# Reading a nanobody interface one mutation at a time: a cysteine hydrolase as target

The target is a cysteine hydrolase from a Tissierellia bacterium, possibly one domain of the full protein: MLFAIDLQNDYFDPKGKFYIPSAEGIKKRLVDRLQRAVDTGEIIAYTKNIYPEDEYRERSAEVIQWAEDIYPAFKALLRQAEKFEKIHYGIAPEEALKFRTKFEHRKADYESIEFIGVETNVCVLSNVIIVQNIFPDSGLKISPERTAASDPELHRQAINTLAGLKVEVLTHES

The starting binder is a nanobody, numbered sequentially from its first residue: QVQLVESGGGLVQVGGSLRLSCVVSGSISYLRVMGWYRQAPGKRREMVADINVEDNTDYAGSVKGRFTISRDNAKKTSYLQMNNVKPEDTGVYYCRLEHPFSYWGQGTQVTVSS

Predicted structure:
Amino acid sequence: MLFAIDLQNDYFDPKGKFYIPSAEGIKKRLVDRLQRAVDTGEIIAYTKNIYPEDEYRERSAEVIQWAEDIYPAFKALLRQAEKFEKIHYGIAPEEALKFRTKFEHRKADYESIEFIGVETNVCVLSNVIIVQNIFPDSGLKISPERTAASDPELHRQAINTLAGLKVEVLTHES
Amino acid sequence: QVQLVESGGGLVQVGGSLRLSCVVSGSISYLRVMGWYRQAPGKRREMVADINVEDNTDYAGSVKGRFTISRDNAKKTSYLQMNNVKPEDTGVYYCRLEHPFSYWGQGTQVTVSS
């Protein structure tokens, strides 16, 4: 399984409020990894961060809708993927139950889970830990080259923290 | 600790100009999203302007064309240039940093007099 974290305009487009400049360097690697998952029939799931009403009060619905929307380069590649919405860093307990219920019936769906997307030390880190609790026997994987954060030091620290939690750090794009 | 300190508030005449400053100090490597918010007496705090890491700006409709947000990353400072001020611009102005956690300043009073 490939679990893509917050591949949205607000983080990947330079006009996004929370644009991550280092995410520019991972866009092609993300497209290539998603395309490989589509081509091989690998299960894809993804998260969308949804902005709370109090965060939206001064922005138009059109601006918020664009910010939340999937960045164009990834949109077609996620068409058949399972969506998990969230308003915090990690998916809420209700969405975590949905994730378990959706994928628990076939070991092949959850035996190996790779996380990609943004931000490494925030939403990526949070959802890796949540999924580890849902499927404690899964081989969890992360690639430094398919994740990004606004602070490069926090990116490295998050990767190191996850390595200490039995998450396999992929050292080379394959 | 991250601290935000606003300055430059005060009394200004209708149609006048005022420049607010917000200095960010503490353990933060760069500014990601800087914003200015305001609160009039008896009202909720509202967004005035924000600016992202690429200098893309957004403004509340009530201030567009009159106010300008800017920043100086080297000085870790955000500015709000207020031109052609109106009585409805009176309030406490707060600086906000999002990284992605929100940090708020204590606010600076702006009073527009006729």

Every structure and every binding effect described here comes from computation; none was measured in a laboratory.

## CDR3 and CDR2, from Y89 to the P14 loop

Claim: the F101→L variant, mutated in CDR3, is a better binder than the best design so far, which is the starting nanobody. Agree or disagree?

Result: Disagree; the two are predicted to bind about equally, so the starting nanobody remains the best design so far. The binder's F101 rests against the target's Y89, and L101 keeps that same contact. Both side chains are greasy and fairly large, which probably explains why one can stand in for the other.

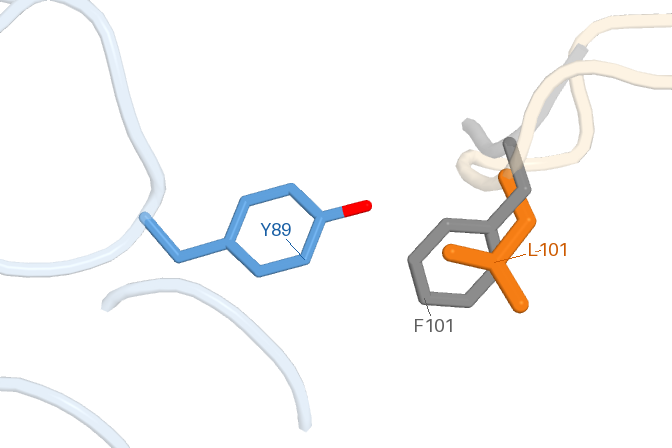
Close-up of F101→L, with the old side chain gray, the new one orange and the target's Y89 blue. Each close-up shows one of several predicted models, with close polar atoms joined by dashes; the discussion ignores those that don't recur across predictions.

What does E54→P, in CDR2, do to binding?

Result: It is predicted to weaken binding by a wide margin, and the mutation is dropped. In the best design so far, the binder's E54 lies against P14 and Y19 of the target. The model gives no trustworthy placement for P54, so its contacts can't be read. Proline is a rigid residue that restricts the backbone, and it may disturb the shape this loop needs.

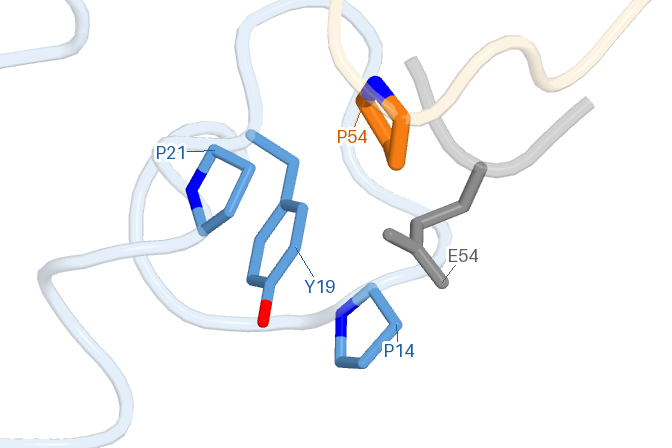
Close-up of E54→P in CDR2, with the target's P14, Y19 and P21.

Is binding impaired by P100→Y, in CDR3?

Result: Not at all; it is predicted to be enhanced, and this candidate becomes the best design so far. P100 only touches the target's V122. Y100 keeps that contact, adds L154, and forms hydrogen bonds with E119 and S150. Two contacts go missing elsewhere: the binder's S29 no longer hydrogen-bonds to D151, and F101 no longer reaches Y89. Tyrosine likely suits this spot because it offers a greasy ring and a polar hydroxyl together.

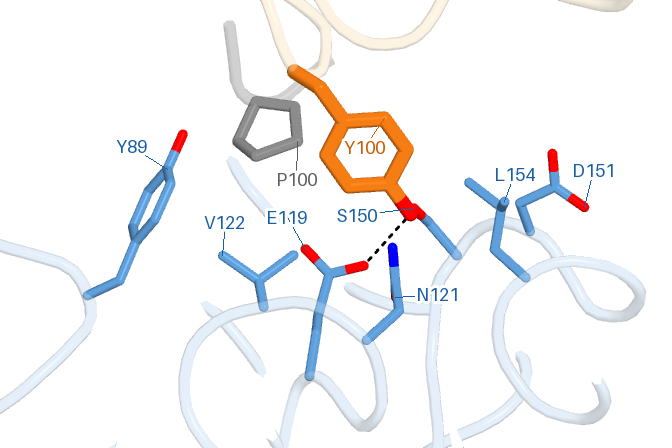
Close-up of P100→Y in CDR3, with the target's Y89, E119, N121, V122, S150, D151 and L154.

If we make D55→G, in CDR2, do we lose affinity?

Result: Yes, affinity is predicted to fall, and D55 stays. Neither D55 nor G55 holds a lasting contact with the target, so the mutated position itself offers no explanation. The one recorded change is at a distance, where the binder's Y30 loses a hydrogen bond to S150. Glycine's extra flexibility might loosen the loop, but the contacts don't settle the matter.

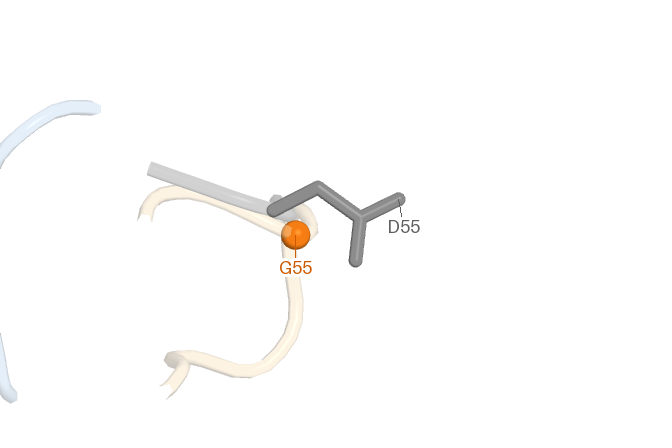
Close-up of D55→G in CDR2, where no target residue is close enough to be drawn.

Is the Y100→F variant, mutated in CDR3, a stronger binder than the best design so far?

Result: No, it is predicted to be weaker, so Y100 is kept. This mutation removes a single hydroxyl group and leaves the ring. F100 still lies against the target's V122 and L154, but both hydrogen bonds, to E119 and S150, are gone. Some contacts also shift elsewhere: S29 regains its hydrogen bond to D151, while M47 loses its contact with E58. The simplest inference is that the ring alone is not enough here and the hydroxyl earns its place.

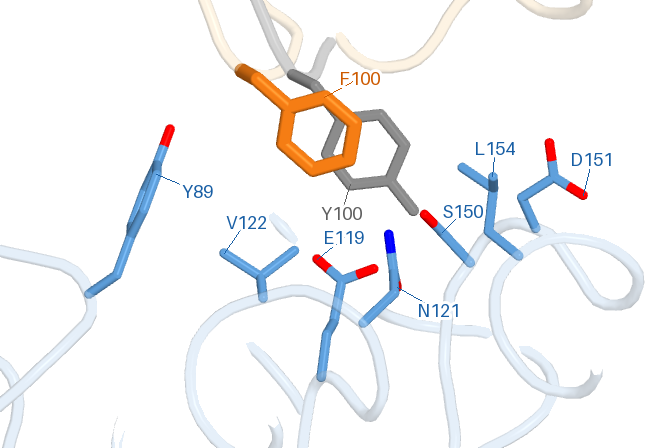
Close-up of Y100→F in CDR3, with the target's Y89, E119, N121, V122, S150, D151 and L154.

## CDR2 along the P14–K17 loop

Claim: the N56→Y variant, mutated in CDR2, is a better binder than the best design so far. Agree or disagree?

Result: Agree; it is predicted to bind better, and it becomes the best design so far, now carrying Y100 and Y56. The side chain of N56 hydrogen-bonds to the backbone of the target's P14 and touches K15. Y56 gives up that hydrogen bond and lies against both P14 and K15 instead. A broad aromatic ring probably suits a proline and the carbon chain of a lysine, enough to repay the lost bond.

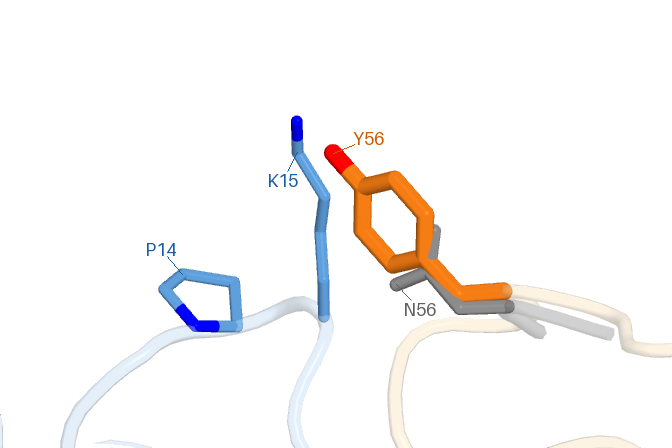
Close-up of N56→Y in CDR2, with the target's P14 and K15.

What does Y56→Q do to binding at the same CDR2 position?

Result: It is predicted to weaken binding greatly, and Y56 stays. Q56 still touches the target's K15 but loses P14. Contacts from the binder's R44 to R57 and from Y100 to E119 disappear as well. Glutamine is polar and has no ring, so it likely covers this surface poorly.

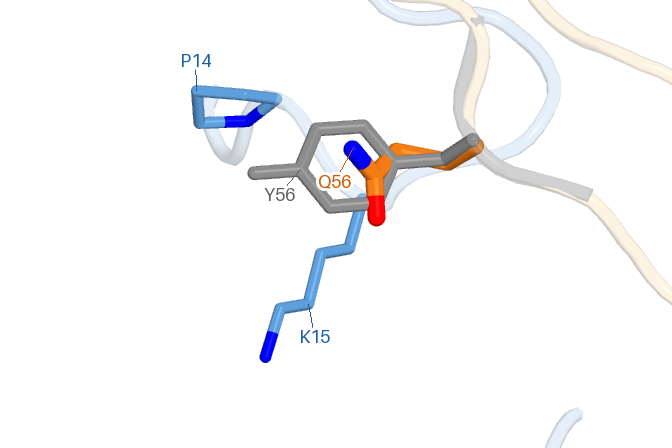
Close-up of Y56→Q in CDR2, with the target's P14 and K15.

Is binding impaired by D50→E, in CDR2?

Result: No, it is predicted to be preserved, with no gain to carry forward, so D50 stays. D50 forms a salt bridge with the target's K17, and E50 forms one too. The charge is the same and only the length differs, which fits the even result.

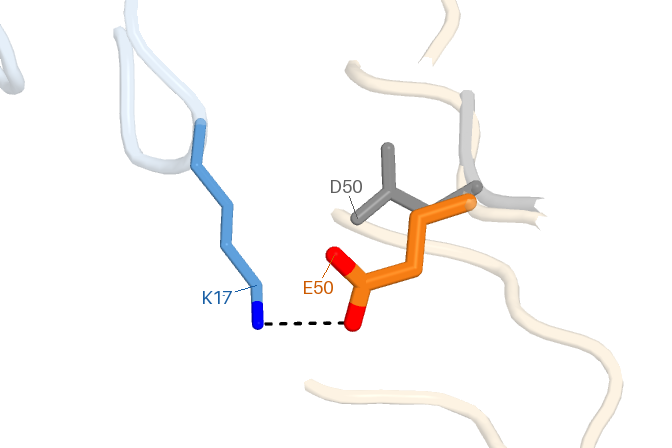
Close-up of D50→E in CDR2, with the target's K17.

If we make E54→A, in CDR2, do we lose affinity?

Result: No, affinity is predicted to hold at about the same level, and the best design so far keeps E54. E54 lies against the target's Y19, while the smaller A54 touches both P14 and Y19. Two framework contacts drop out, Y37 with E58 and R44 with R57. The negative charge at position 54 seems to contribute little, since removing it costs nothing noticeable.

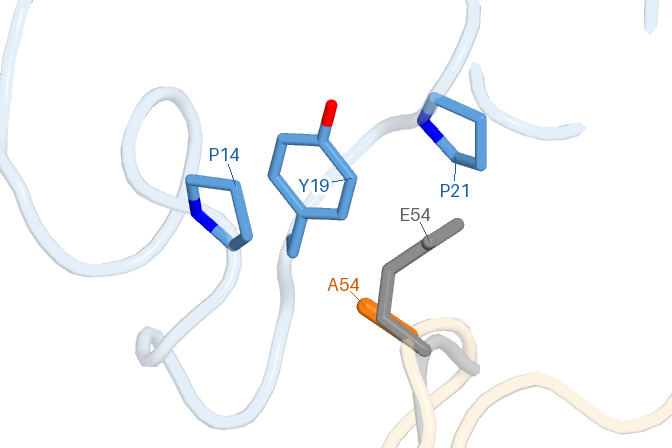
Close-up of E54→A in CDR2, with the target's P14, Y19 and P21.

Is the Y56→I variant, mutated in CDR2, a stronger binder than the best design so far?

Result: No, it is predicted to be weaker, and Y56 stays again. I56 keeps the contact with the target's K15 but loses the one with P14. Isoleucine is greasy but has no ring, so greasiness alone probably can't replace tyrosine's broad, flat face.

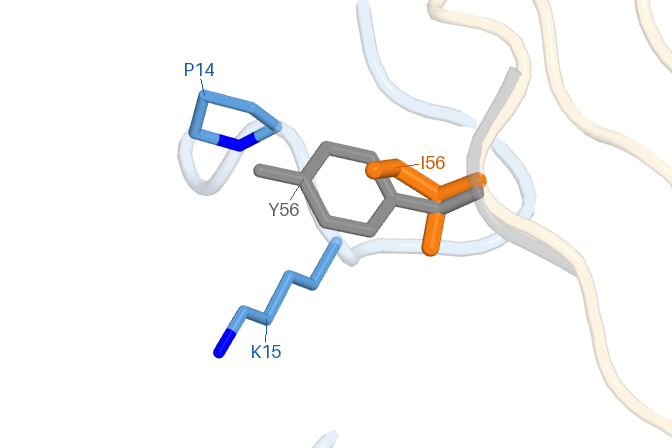
Close-up of Y56→I in CDR2, with the target's P14 and K15.

## Around K17 and F18

Claim: the V33→A variant, mutated in CDR1, is a better binder than the best design so far. Agree or disagree?

Result: Disagree; it is predicted to bind worse, so V33 stays. Both V33 and A33 touch the target's K17 and F18, so the list of partners at this position doesn't change. Alanine is smaller, though, and probably fills the space beside F18 less completely. Contacts also move elsewhere, with the framework's R44 leaving R57 for E55 and Y100 losing D151.

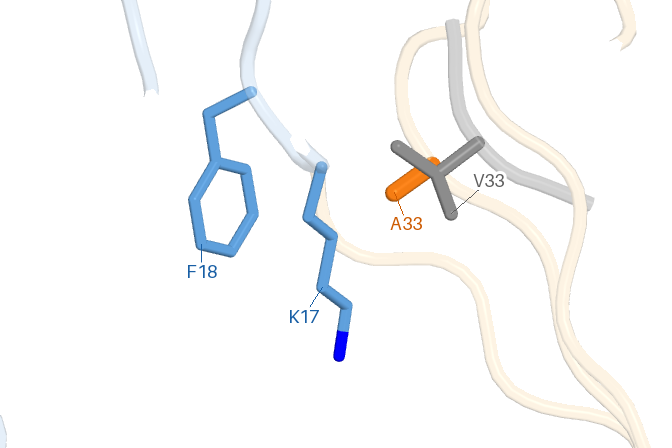
Close-up of V33→A in CDR1, with the target's K17 and F18.

What does N52→R, in CDR2, do to binding?

Result: It is predicted to weaken binding severely, and N52 stays. The side chain of N52 hydrogen-bonds to the backbone of the target's P14 and G16 and also rests against K17. R52 keeps only the K17 contact. In CDR1, Y30 loses its hydrogen bond to the backbone of S150, and R32 loses its contact with S150. The lost hydrogen bonds are a likely cause, and bringing a positive charge up to a lysine is unlikely to help.

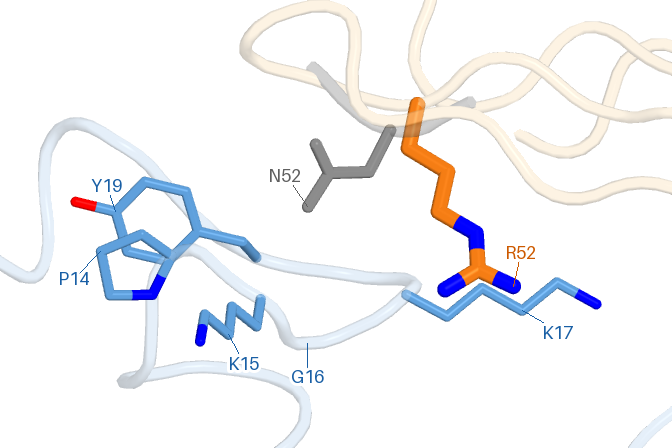
Close-up of N52→R in CDR2, with the target's P14, K15, G16, K17 and Y19.

Is binding impaired by E98→Y, in CDR3?

Result: Yes, it is predicted to be impaired, and E98 stays. E98 forms a salt bridge with the target's K17 and lies against F18, although it also sits near the negative charge of E58. Y98 still touches K17 and F18 and gains a hydrogen bond to E58, but the salt bridge is gone. Y100 loses a hydrogen bond to N121 too. Opposite charge facing K17 appears to be worth more than the new ring and its hydrogen bond.

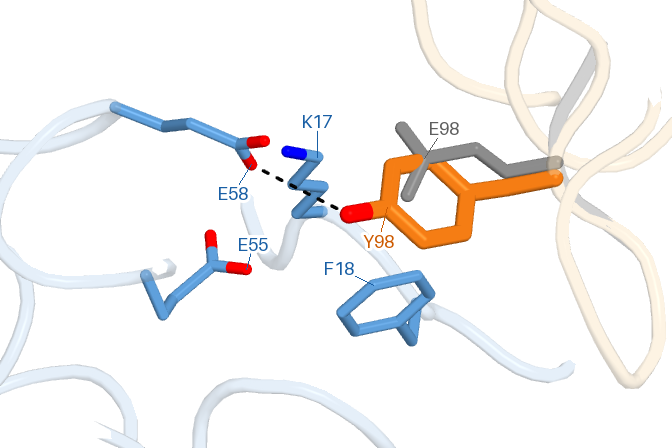
Close-up of E98→Y in CDR3, with the target's K17, F18, E55 and E58.

## CDR2 facing P14, K15 and Y19

If we make E54→V, do we lose affinity?

Result: No, we are predicted to gain it, and this candidate becomes the best design so far, carrying Y100, Y56 and V54. E54 touches the target's Y19, while V54 lies against both P14 and Y19. The gain comes despite losses elsewhere, including the contact between R44 and R57 and two of Y100's contacts, with E119 and D151. A54 reaches the same two target residues without a predicted gain, so valine's extra greasy bulk is the likely difference.

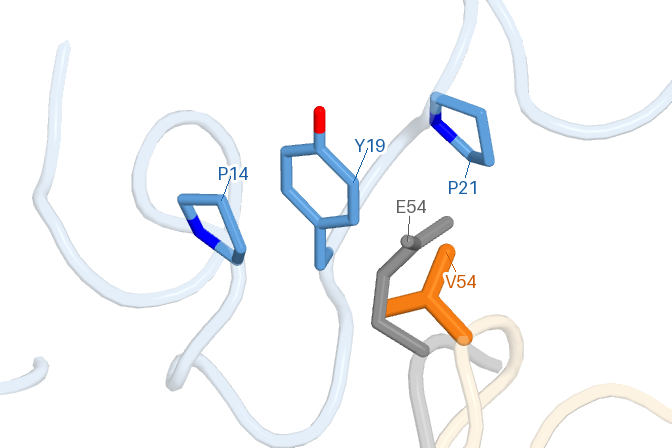
Close-up of E54→V in CDR2, with the target's P14, Y19 and P21.

Is the Y56→D variant, mutated in CDR2, a stronger binder than the best design so far?

Result: No, it is predicted to be weaker, and Y56 stays. Both Y56 and D56 touch the target's K15, and no salt bridge appears even though aspartate carries the opposite charge. Aspartate is small and has no ring, so it probably covers less of the lysine than tyrosine does.

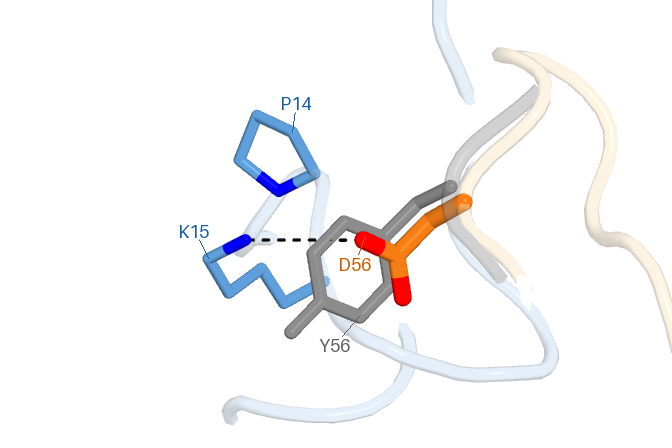
Close-up of Y56→D in CDR2, with the target's P14 and K15.

## From K17 and F18 to the S150–D151 loop

Claim: the V33→G variant, mutated in CDR1, is a better binder than the best design so far. Agree or disagree?

Result: Disagree; it is predicted to bind far worse, and V33 stays. V33 touches the target's K17 and F18, whereas G33 has no side chain to hold either one. The neighboring R32 also loses its contact with F18. Alanine here is predicted to do harm and glycine a great deal more, which suggests that greasy bulk matters at this position.

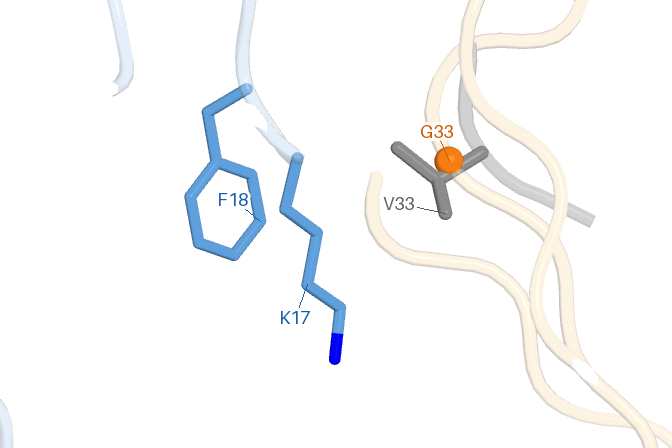
Close-up of V33→G in CDR1, with the target's K17 and F18.

What does D50→G, in CDR2, do to binding?

Result: Nothing notable; binding is predicted to hold steady, and D50 stays. The salt bridge between D50 and the target's K17 vanishes, and G50 puts nothing lasting in its place. E98 also forms a salt bridge with K17, so the one from D50 may be largely redundant.

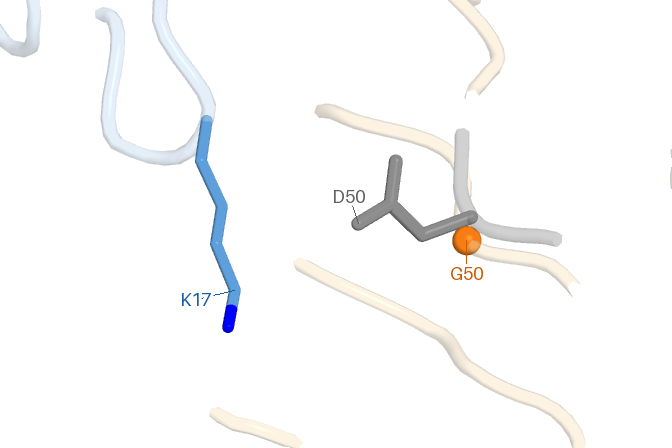
Close-up of D50→G in CDR2, with the target's K17.

Is binding impaired by Y30→V, in CDR1?

Result: No, it is predicted to be preserved, and the best design so far is unchanged. Y30 hydrogen-bonds to S150, both to its side chain and to its backbone, and lies against S150 and D151. V30 keeps only the contact with D151, and the framework's M47 loses E58. The contacts alone would suggest a loss, so they don't explain why the prediction stays level.

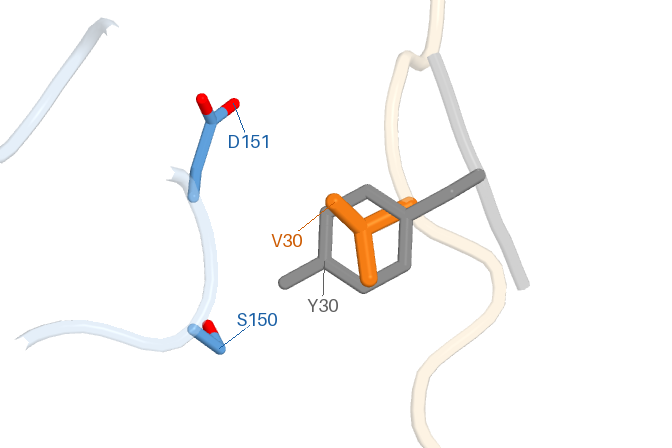
Close-up of Y30→V in CDR1, with the target's S150 and D151.

## The whole interface

The overall best design carries three mutations from the starting nanobody, P100→Y, N56→Y and E54→V, and is predicted to bind far better than the start: QVQLVESGGGLVQVGGSLRLSCVVSGSISYLRVMGWYRQAPGKRREMVADINVVDYTDYAGSVKGRFTISRDNAKKTSYLQMNNVKPEDTGVYYCRLEHYFSYWGQGTQVTVSS

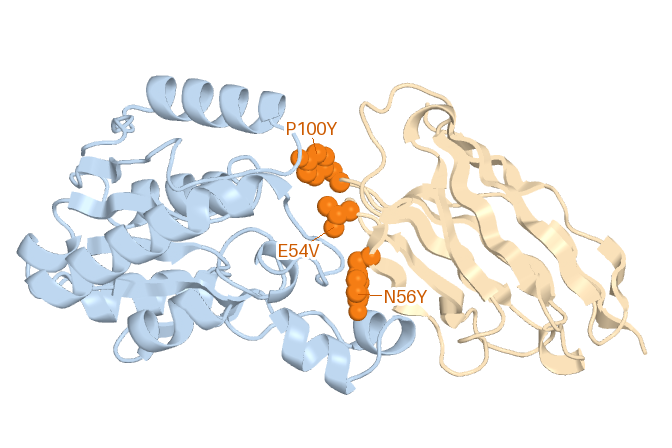
The whole final complex, with the target pale blue, the binder pale orange and the side chains that differ from the start shown as orange spheres.

## What this target wants from a binder

The predictions favor a tyrosine at binder position 100, where the ring meets the target's V122 and L154 and the hydroxyl finds polar partners. Those partners vary between models, from E119 and S150 to N121, but phenylalanine's poorer result supports keeping the hydroxyl.

Along the target's P14–Y19 stretch, they favor a broad aromatic at position 56, where asparagine, glutamine, isoleucine and aspartate all fare worse than tyrosine. Position 54 prefers a compact, greasy valine. Alanine and glutamate there come out level with each other, and proline is best avoided. Position 52 calls for asparagine, whose side chain reaches the backbone of P14 and G16; a bulky positive arginine does badly.

Around K17 and F18, the predictions favor valine at position 33, with losses that grow as the side chain shrinks. They also favor a negative charge at position 98 to face K17. The negative charge at position 50 looks optional, since glycine does as well there.

Some positions are tolerant: leucine can replace F101, and valine can replace Y30. D55 is better left alone, though its contacts don't say why. More broadly, a lost contact is not always a lost advantage, so each position is worth testing with more than one kind of side chain.